The target is sorbitol-6-phosphate 2-dehydrogenase from Enterobacteriaceae, possibly only one domain of it: MDQATKWLDLSGKVVIVTGGSMGLGEKMVENLHANGATVVYADLSPNQTFSQCDDITFIKCDVTDKKKLKT

The starting binder is a nanobody of 119 residues: QVKLQESGGGLVQPGGSLRLSCASSVPISRFYRMGWYRQAPGKQRELVAGISSFGLTLYADSVKGRFTISRDDAKNTVFLQMNSLTTEDTAVYYCNAQSTRGGESYEYWGQGTQVTVSS

In silico complex, binder last:
């Protein structure tokens, strides 16, 4: 594979990331976005940093975890 | 409309430094990435450095350790600090930005600024 000395072109792609609010998932969202992807991420709660990006959309993980998050 | 304006180019001796600026007419937070490309006479345009809206950076191998890209969102400006310049760095340097609108990606270029490294 090519070394990471240039941007990939993911423009026009929609990518779904589960567990995208923190940790490795957060980094995946950031990297996919930096390469032009529209990202949909699923987690228990949104990442506040991503809320400013029109091309990053949160969905909650409603089918796999019904527990309420702390208020 | 988006306009990118480069500044800071010029003539410099080998071993010297220059700082390029790229001012955007719109908030740079609208771009998912910005960067600098360069083109020397008779060569293909090449990526020099890039920076994402989240601060992720990428450098060409030929400039790593010598060049630093940075952004100042309050000034709507991206910078390229160029240190330890050599004659091989002589080129026109172009600012580039990319955004998404309506699911489409749009690319914007500045007019370019000449950097000449010569004794």
């Amino acid at each position: 594979m090519d070394q990471a000395t240039k941007w990939l072109d993911l423009s026009g792609k929609v990518v779904i990331v589960t567990g995208g609010s923190m940790g490795l998932g957060e980094k995946m969202v950031e990297n996919l976005h930096a390469n032009g992807a529209t990202v949909v991420y699923a987690d228990l709660s949104p990442n506040q940093t991503f809320s400013q990006c029109d091309d990053i959309t949160f969905i909650k993980c409603d089918v796999t975890d019904k527990k309420k998050l702390k208020t | 409309q988006v306009k990118l304006q480069e500044s800071g180019g010029g003539l410099v001796q080998p071993g010297g430094s220059l700082r390029l600026s790229c001012a955007s007419s719109v908030p740079i937070s609208r771009f998912y990435r910005m960067g600098w490309y360069r083109q020397a006479p008779g060569k293909q345009r090449e990526l020099v450095a890039g920076i994402s809206s989240f601060g992720l950076t990428l450098y060409a191998d030929s400039v790593k350790g010598r060049f630093t890209i940075s952004r100042d969102d309050a000034k709507n400006t991206v910078f390229l600090q160029m240190n330890s310049l050599t004659t091989e760095d002589t080129a026109v340097y172009y600012c580039n930005a990319q955004s998404t609108r309506g699911g489409e990606s749009y690319e914007y270029w500045g007019q370019g600024t000449q950097v000449t490294v010569s004794s």

The site spanned the target's N-terminal loop from Gln3 to Gly12, a helix carrying Glu30 to Asn35 with Gly36 just beyond it, and a patch running from Thr49 to Ile56. At the start, the binder's Tyr32 and Arg33 in CDR1 met the end of that helix and the N-terminal loop, respectively. Its framework residue Leu47 lay against the target's Trp7, and CDR2 supplied the remaining close contacts. Numbering runs sequentially along each chain and follows no antibody scheme. All the structures and binding outcomes here came from computation, and none was measured.

The first mutant changed the binder's arginine 33 to glutamine, serine 52 to valine and glycine 103 to serine. Predicted affinity decreased, and no reliable bound structure emerged. Arg33 had rested on the target's Trp7 and hydrogen-bonded to the backbone of Leu8, a reach that glutamine may lack. Valine could also have crowded the target's Ala34, so the cause remained uncertain.

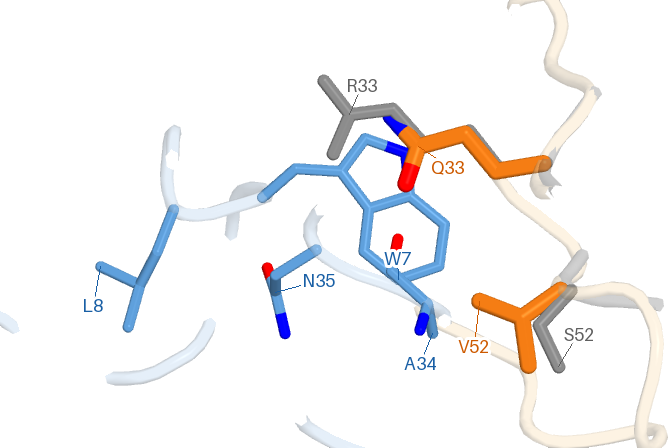
Arginine 33 to glutamine and serine 52 to valine, laid onto the earlier pose near the target's Trp7, Leu8 and Ala34, with old side chains gray, new ones orange and target residues blue. The close-ups each come from a single predicted structure, whose polar contacts are dashed; the text goes by what most predictions agree on, which may be fewer bonds.

Changing arginine 33 to valine and glycine 103 to asparagine was predicted to diminish binding, again without a dependable pose. Valine has no side-chain donor for the target's Leu8 backbone, while Gly103 in CDR3 had only brushed Gly12. Losing the arginine seemed the likelier problem, and the starting design remained the running best.

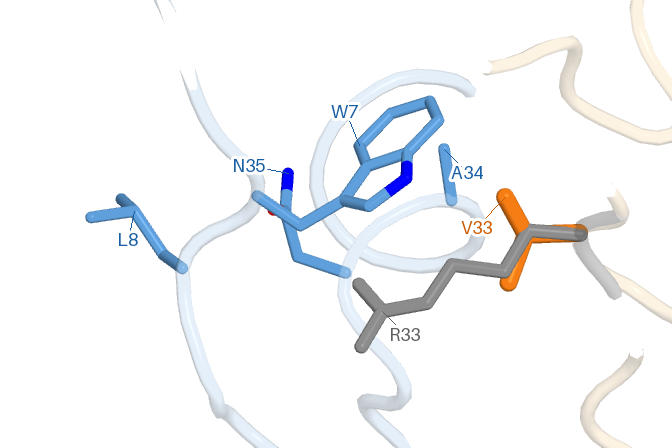
Arginine 33 to valine, laid onto the earlier pose beside the target's Trp7 and Leu8.

Next came serine 53 to leucine and leucine 58 to isoleucine, both in CDR2, which were expected to help. Ser53 had hardly reached the target's His33, whereas leucine settled against it, plausibly adding nonpolar contact with the ring. Ile58 kept the target's Trp7 but gave up Thr5 and Lys6. Both replacements were carried forward in a new running best.

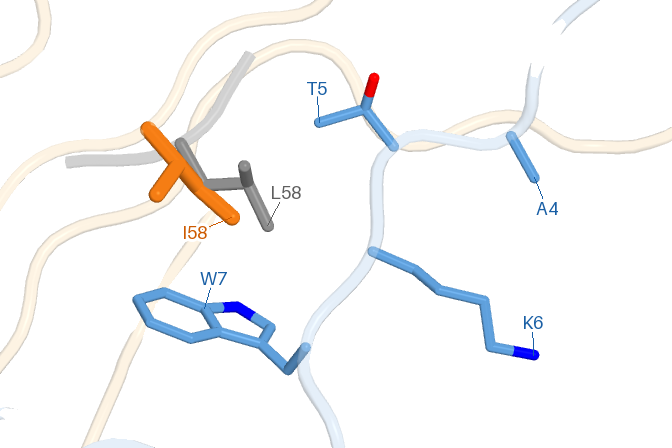
Leucine 58 to isoleucine beside the target's Thr5, Lys6 and Trp7.

With serine 52 to alanine and threonine 100 to leucine, predicted affinity increased sharply. Alanine stayed against the target's Ala34, a nonpolar partner with no side-chain use for a hydroxyl. In CDR3, Thr100 had only grazed the target's Gly36, but the longer leucine lay against both Gly36 and Asp55. The binder's Tyr32 also gained contact with His33, and its Gly103 formed a backbone-to-backbone hydrogen bond with Gly12, suggesting that CDR3 had seated more closely. This mutant became the running best.

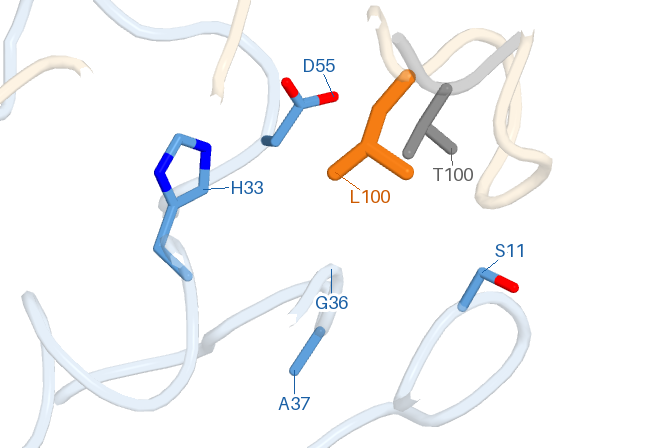
Threonine 100 to leucine near the target's Gly36 and Asp55.

Methionine 34 to arginine, paired with glycine 103 to alanine, was predicted to destabilize the complex greatly. Ala103 preserved the backbone bond to the target's Gly12, while Arg34 lost methionine's faint contact with Trp7. The binder's Asp61 also came near the target's Asp2, a pairing of like charges. Methionine at this position usually points into a nanobody's core, so a buried charge may have contributed.

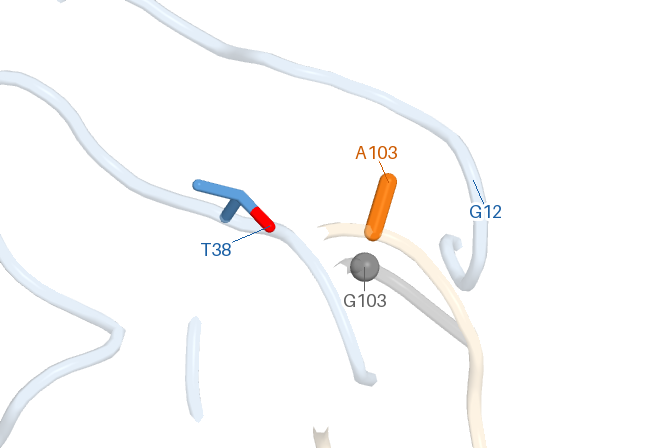
Glycine 103 to alanine near the target's Gly12 and Thr38.

The replacements phenylalanine 54 to leucine and serine 105 to proline were expected to hurt badly. The ring of Phe54 had nestled among the target's Glu30, His33, Thr49, Phe50, Cys53 and Ile56. Leucine lost His33, Thr49 and Ile56, and probably left this pocket underfilled. Proline made closer contact with the target's Ser11 than serine had, though it may also have constrained CDR3.

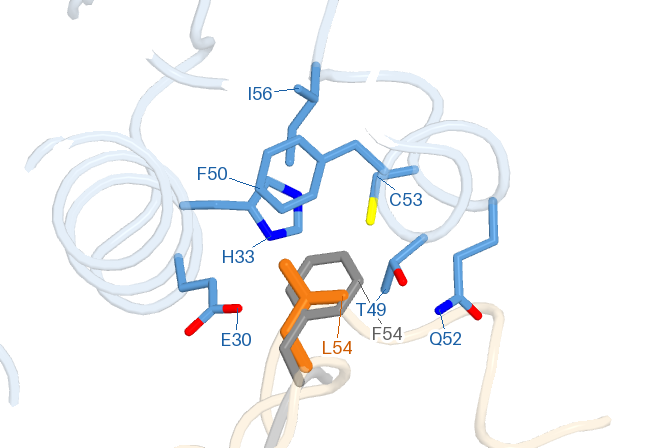
Phenylalanine 54 to leucine among the target's Glu30, His33, Thr49, Phe50, Cys53 and Ile56.

Another mutant combined isoleucine 51 to valine, isoleucine 58 back to leucine and leucine 100 to isoleucine. Predicted affinity decreased steeply. Position 51 remained peripheral, and Leu58 regained the target's Thr5. Ile100, however, left Gly36 and Asp55 for Ser11, and the binder's Gly103 lost its bond to Gly12. Branching closer to the backbone at position 100 may have shifted the loop.

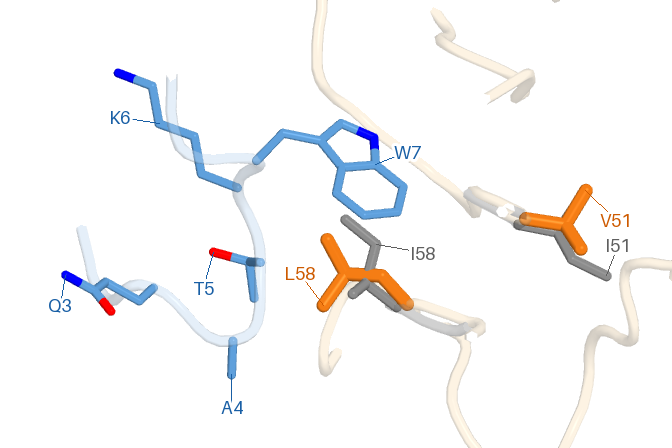
Isoleucine 58 to leucine and isoleucine 51 to valine beside the target's Thr5, Lys6 and Trp7.

Leucine 53 to isoleucine, isoleucine 58 to valine and tyrosine 59 to tryptophan were together predicted to diminish binding. In the running best, Ile58 reached the target's Lys6 as well as Trp7, but the shorter valine held only Trp7. The binder's Phe54 also slipped off His33. Positions 53 and 59 touched the target only lightly before and after, so the thinner packing elsewhere in CDR2 was a plausible cause.

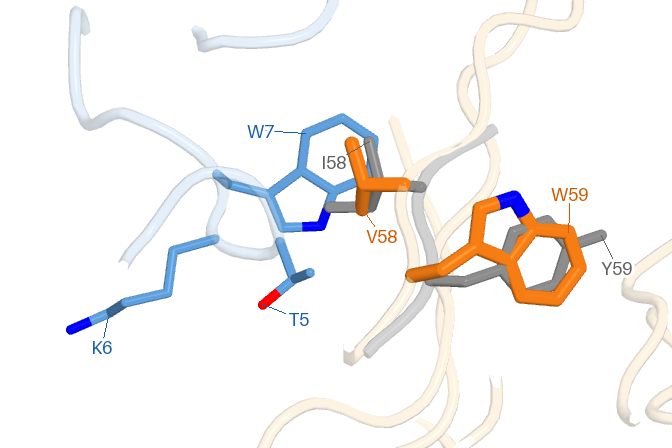
Isoleucine 58 to valine and tyrosine 59 to tryptophan near the target's Thr5, Lys6 and Trp7.

Swapping arginine 33 to lysine and leucine 53 to tyrosine brought a large decrease in predicted affinity. Tyrosine gained contacts, lying against the target's His33 and Cys53 and hydrogen-bonding to Gln52. Lysine kept the positive charge and the contact with Trp7, but lost the bonds that arginine made in the running best to the backbones of Leu8 and Ala34. This suggested that arginine's broad, forked tip mattered beyond its charge.

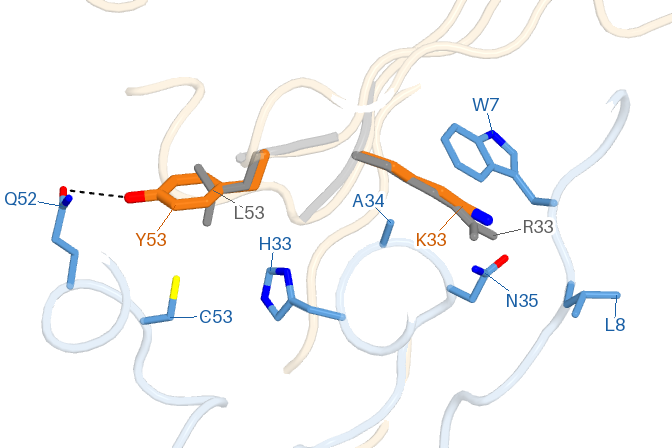
Arginine 33 to lysine and leucine 53 to tyrosine near the target's Trp7, Leu8, His33, Ala34, Gln52 and Cys53.

Alanine 52 to phenylalanine with leucine 56 to isoleucine was expected to hurt severely, and the complex could not be modelled with confidence. Ala52 had sat directly against the target's Ala34, probably leaving little room for a ring. Isoleucine might also have disturbed the contact Leu56 had made with the target's Asn31.

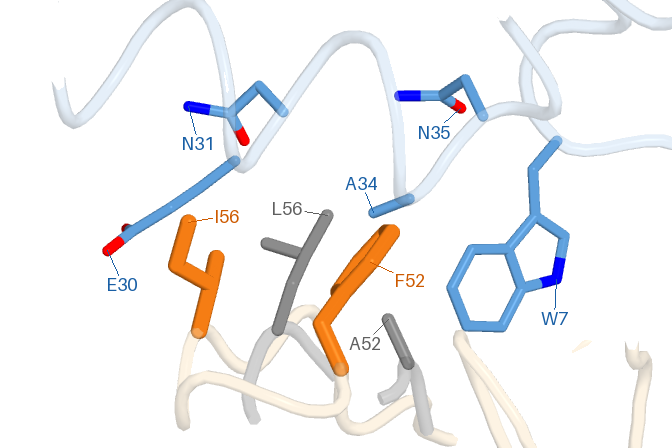
Alanine 52 to phenylalanine and leucine 56 to isoleucine near the target's Asn31 and Ala34.

Changing glycine 50 to glutamate and isoleucine 58 to proline was predicted to destabilize the complex markedly, leaving no trustworthy pose. Both positions had faced the target's Trp7. Glutamate would put bulk and charge where there had been no side chain, and proline could distort the strand that had held Ile58 against Lys6 and Trp7.

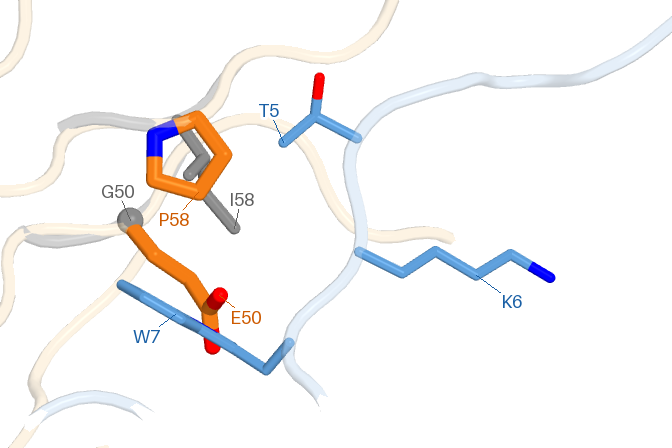
Isoleucine 58 to proline and glycine 50 to glutamate, laid onto the earlier pose beside the target's Lys6 and Trp7.

Tyrosine 59 to glutamine, serine 99 to glutamate and glycine 103 to threonine were predicted to boost binding. Thr103 kept the backbone bond to the target's Gly12 and added packing against that residue, whose lack of a side chain allows a close approach. The binder's Leu56 also picked up Gln3. Position 59 still only skimmed Thr5 and position 99 had no lasting partner, so the contacts did not reveal their share. All three replacements passed into the new running best.

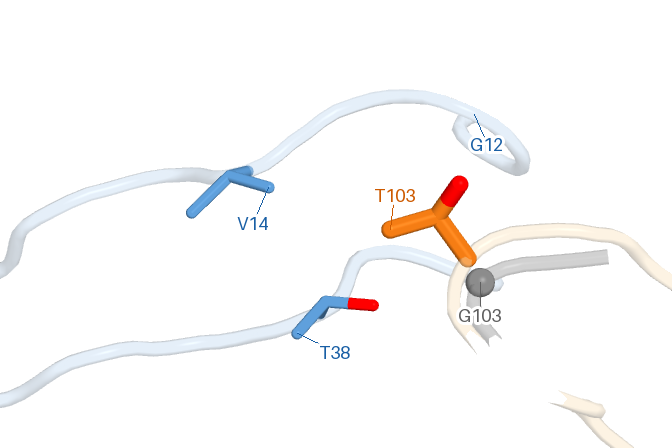
Glycine 103 to threonine near the target's Gly12, Val14 and Thr38.

For arginine 33 to asparagine with isoleucine 58 to valine, predicted affinity decreased dramatically and no credible pose was found. Asparagine was probably too short to link the target's Leu8 and Ala34 backbones, and valine offered less surface where Ile58 now touched Gln3, Lys6 and Trp7. An earlier mutant with Val58 had kept its pose, which cast more suspicion on the loss of Arg33.

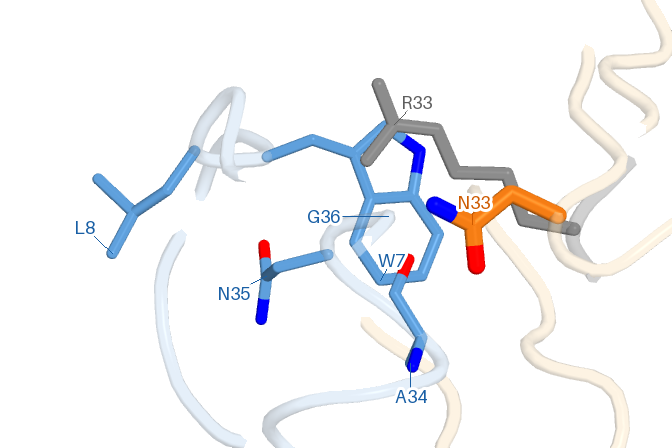
Arginine 33 to asparagine, laid onto the earlier pose near the target's Trp7, Leu8 and Ala34.

Leucine 56 to glutamine and threonine 103 to tyrosine were predicted to diminish binding greatly, with the bound arrangement left unresolved. Glutamine put a polar group where leucine had lain against the target's Gln3 and Asn31. Tyrosine may have been too large for the close backbone pairing at Gly12. Either could have been responsible.

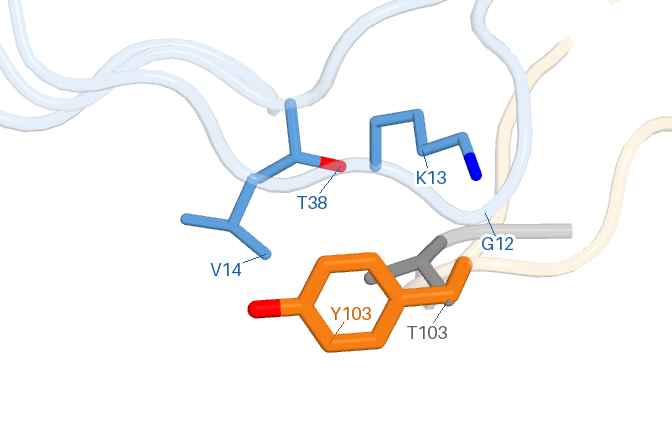
Threonine 103 to tyrosine, laid onto the earlier pose near the target's Gly12, Lys13, Val14 and Thr38.

The pairing of leucine 53 to arginine and isoleucine 58 to methionine was expected to hurt considerably. Arginine looked productive, adding a hydrogen bond to the target's His33, contact with Cys53 and a salt bridge with Asp55. But Met58 traded Gln3 and Lys6 for Thr5 while keeping Trp7, the binder's Phe54 lost Glu30, and its Leu56 lost Gln3. Exposed polar bonds compete with water, and these apparently did not repay the disturbed packing.

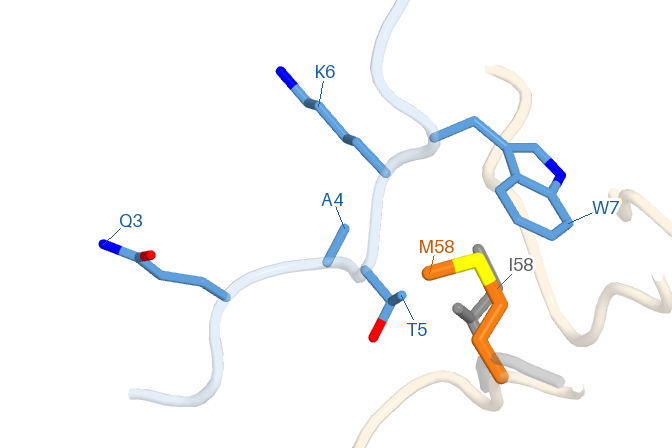
Isoleucine 58 to methionine beside the target's Gln3, Thr5, Lys6 and Trp7.

Tyrosine 32 to serine with leucine 100 to tyrosine was predicted to destabilize the complex strongly. Serine kept the target's Ala34 but lost His33 and Gly36. Tyr100 left Asp55, lay against Ser11, Asn35 and Gly36, and hydrogen-bonded to the Asn35 backbone. The binder's Leu47 gained Thr5, but its Arg33 lost the bond to Leu8, Ala52 lost Ala34 and Leu56 lost Gln3, suggesting that the whole interface had shifted.

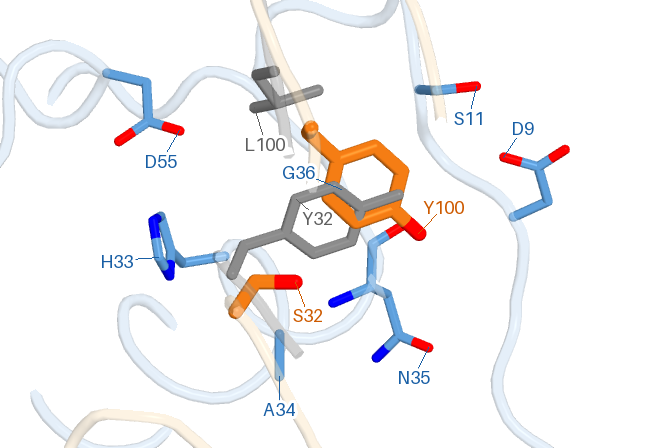
Leucine 100 to tyrosine and tyrosine 32 to serine near the target's Ser11, His33, Ala34, Asn35, Gly36 and Asp55.

The best design overall carried Ala52, Leu53, Ile58, Gln59, Glu99, Leu100 and Thr103. Its interface was modelled with confidence, and it was predicted to bind far better than the starting nanobody.

Its sequence is: QVKLQESGGGLVQPGGSLRLSCASSVPISRFYRMGWYRQAPGKQRELVAGIALFGLTIQADSVKGRFTISRDDAKNTVFLQMNSLTTEDTAVYYCNAQELRGTESYEYWGQGTQVTVSS

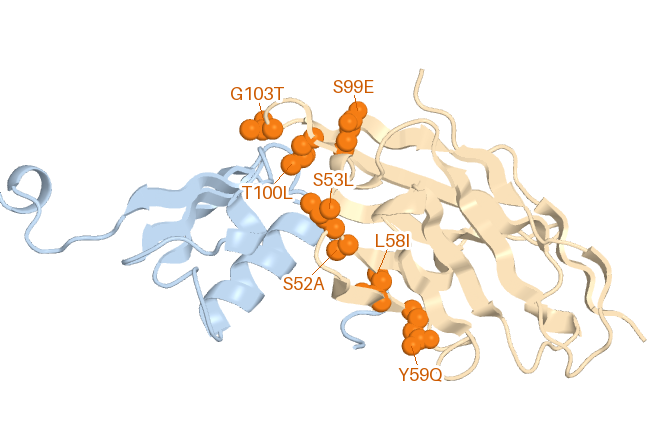
The final complex, with the target pale blue, the binder pale orange and side chains that differ from the start shown as orange spheres.

Because replacements always came in groups, the preferences at single positions remain inferences. The predictions favor arginine at binder position 33, lying on the target's Trp7 and bonding to the Leu8 and Ala34 backbones, and phenylalanine at 54, filling the pocket between His33 and Phe50. Around these they favor Tyr32 over the end of the helix, a small alanine at 52 against Ala34, and medium-sized nonpolar side chains: Leu53 on His33, Leu56 on Gln3 and Asn31, and Ile58 along the loop bearing Trp7. In CDR3, they favor leucine at 100 against Gly36 and Asp55, and a compact threonine at 103 pairing with the Gly12 backbone.

The predictions argue against replacing Arg33, even with lysine, and against shrinking the aromatics at 32 and 54. They also disfavor large rings at 52, 100 and 103, charge at 34 or 50, and proline at 58. Mutants that gained hydrogen bonds or a salt bridge at the rim while losing established contacts were all predicted to bind less well, so the computed results favor a snug fit that leaves the central contacts intact.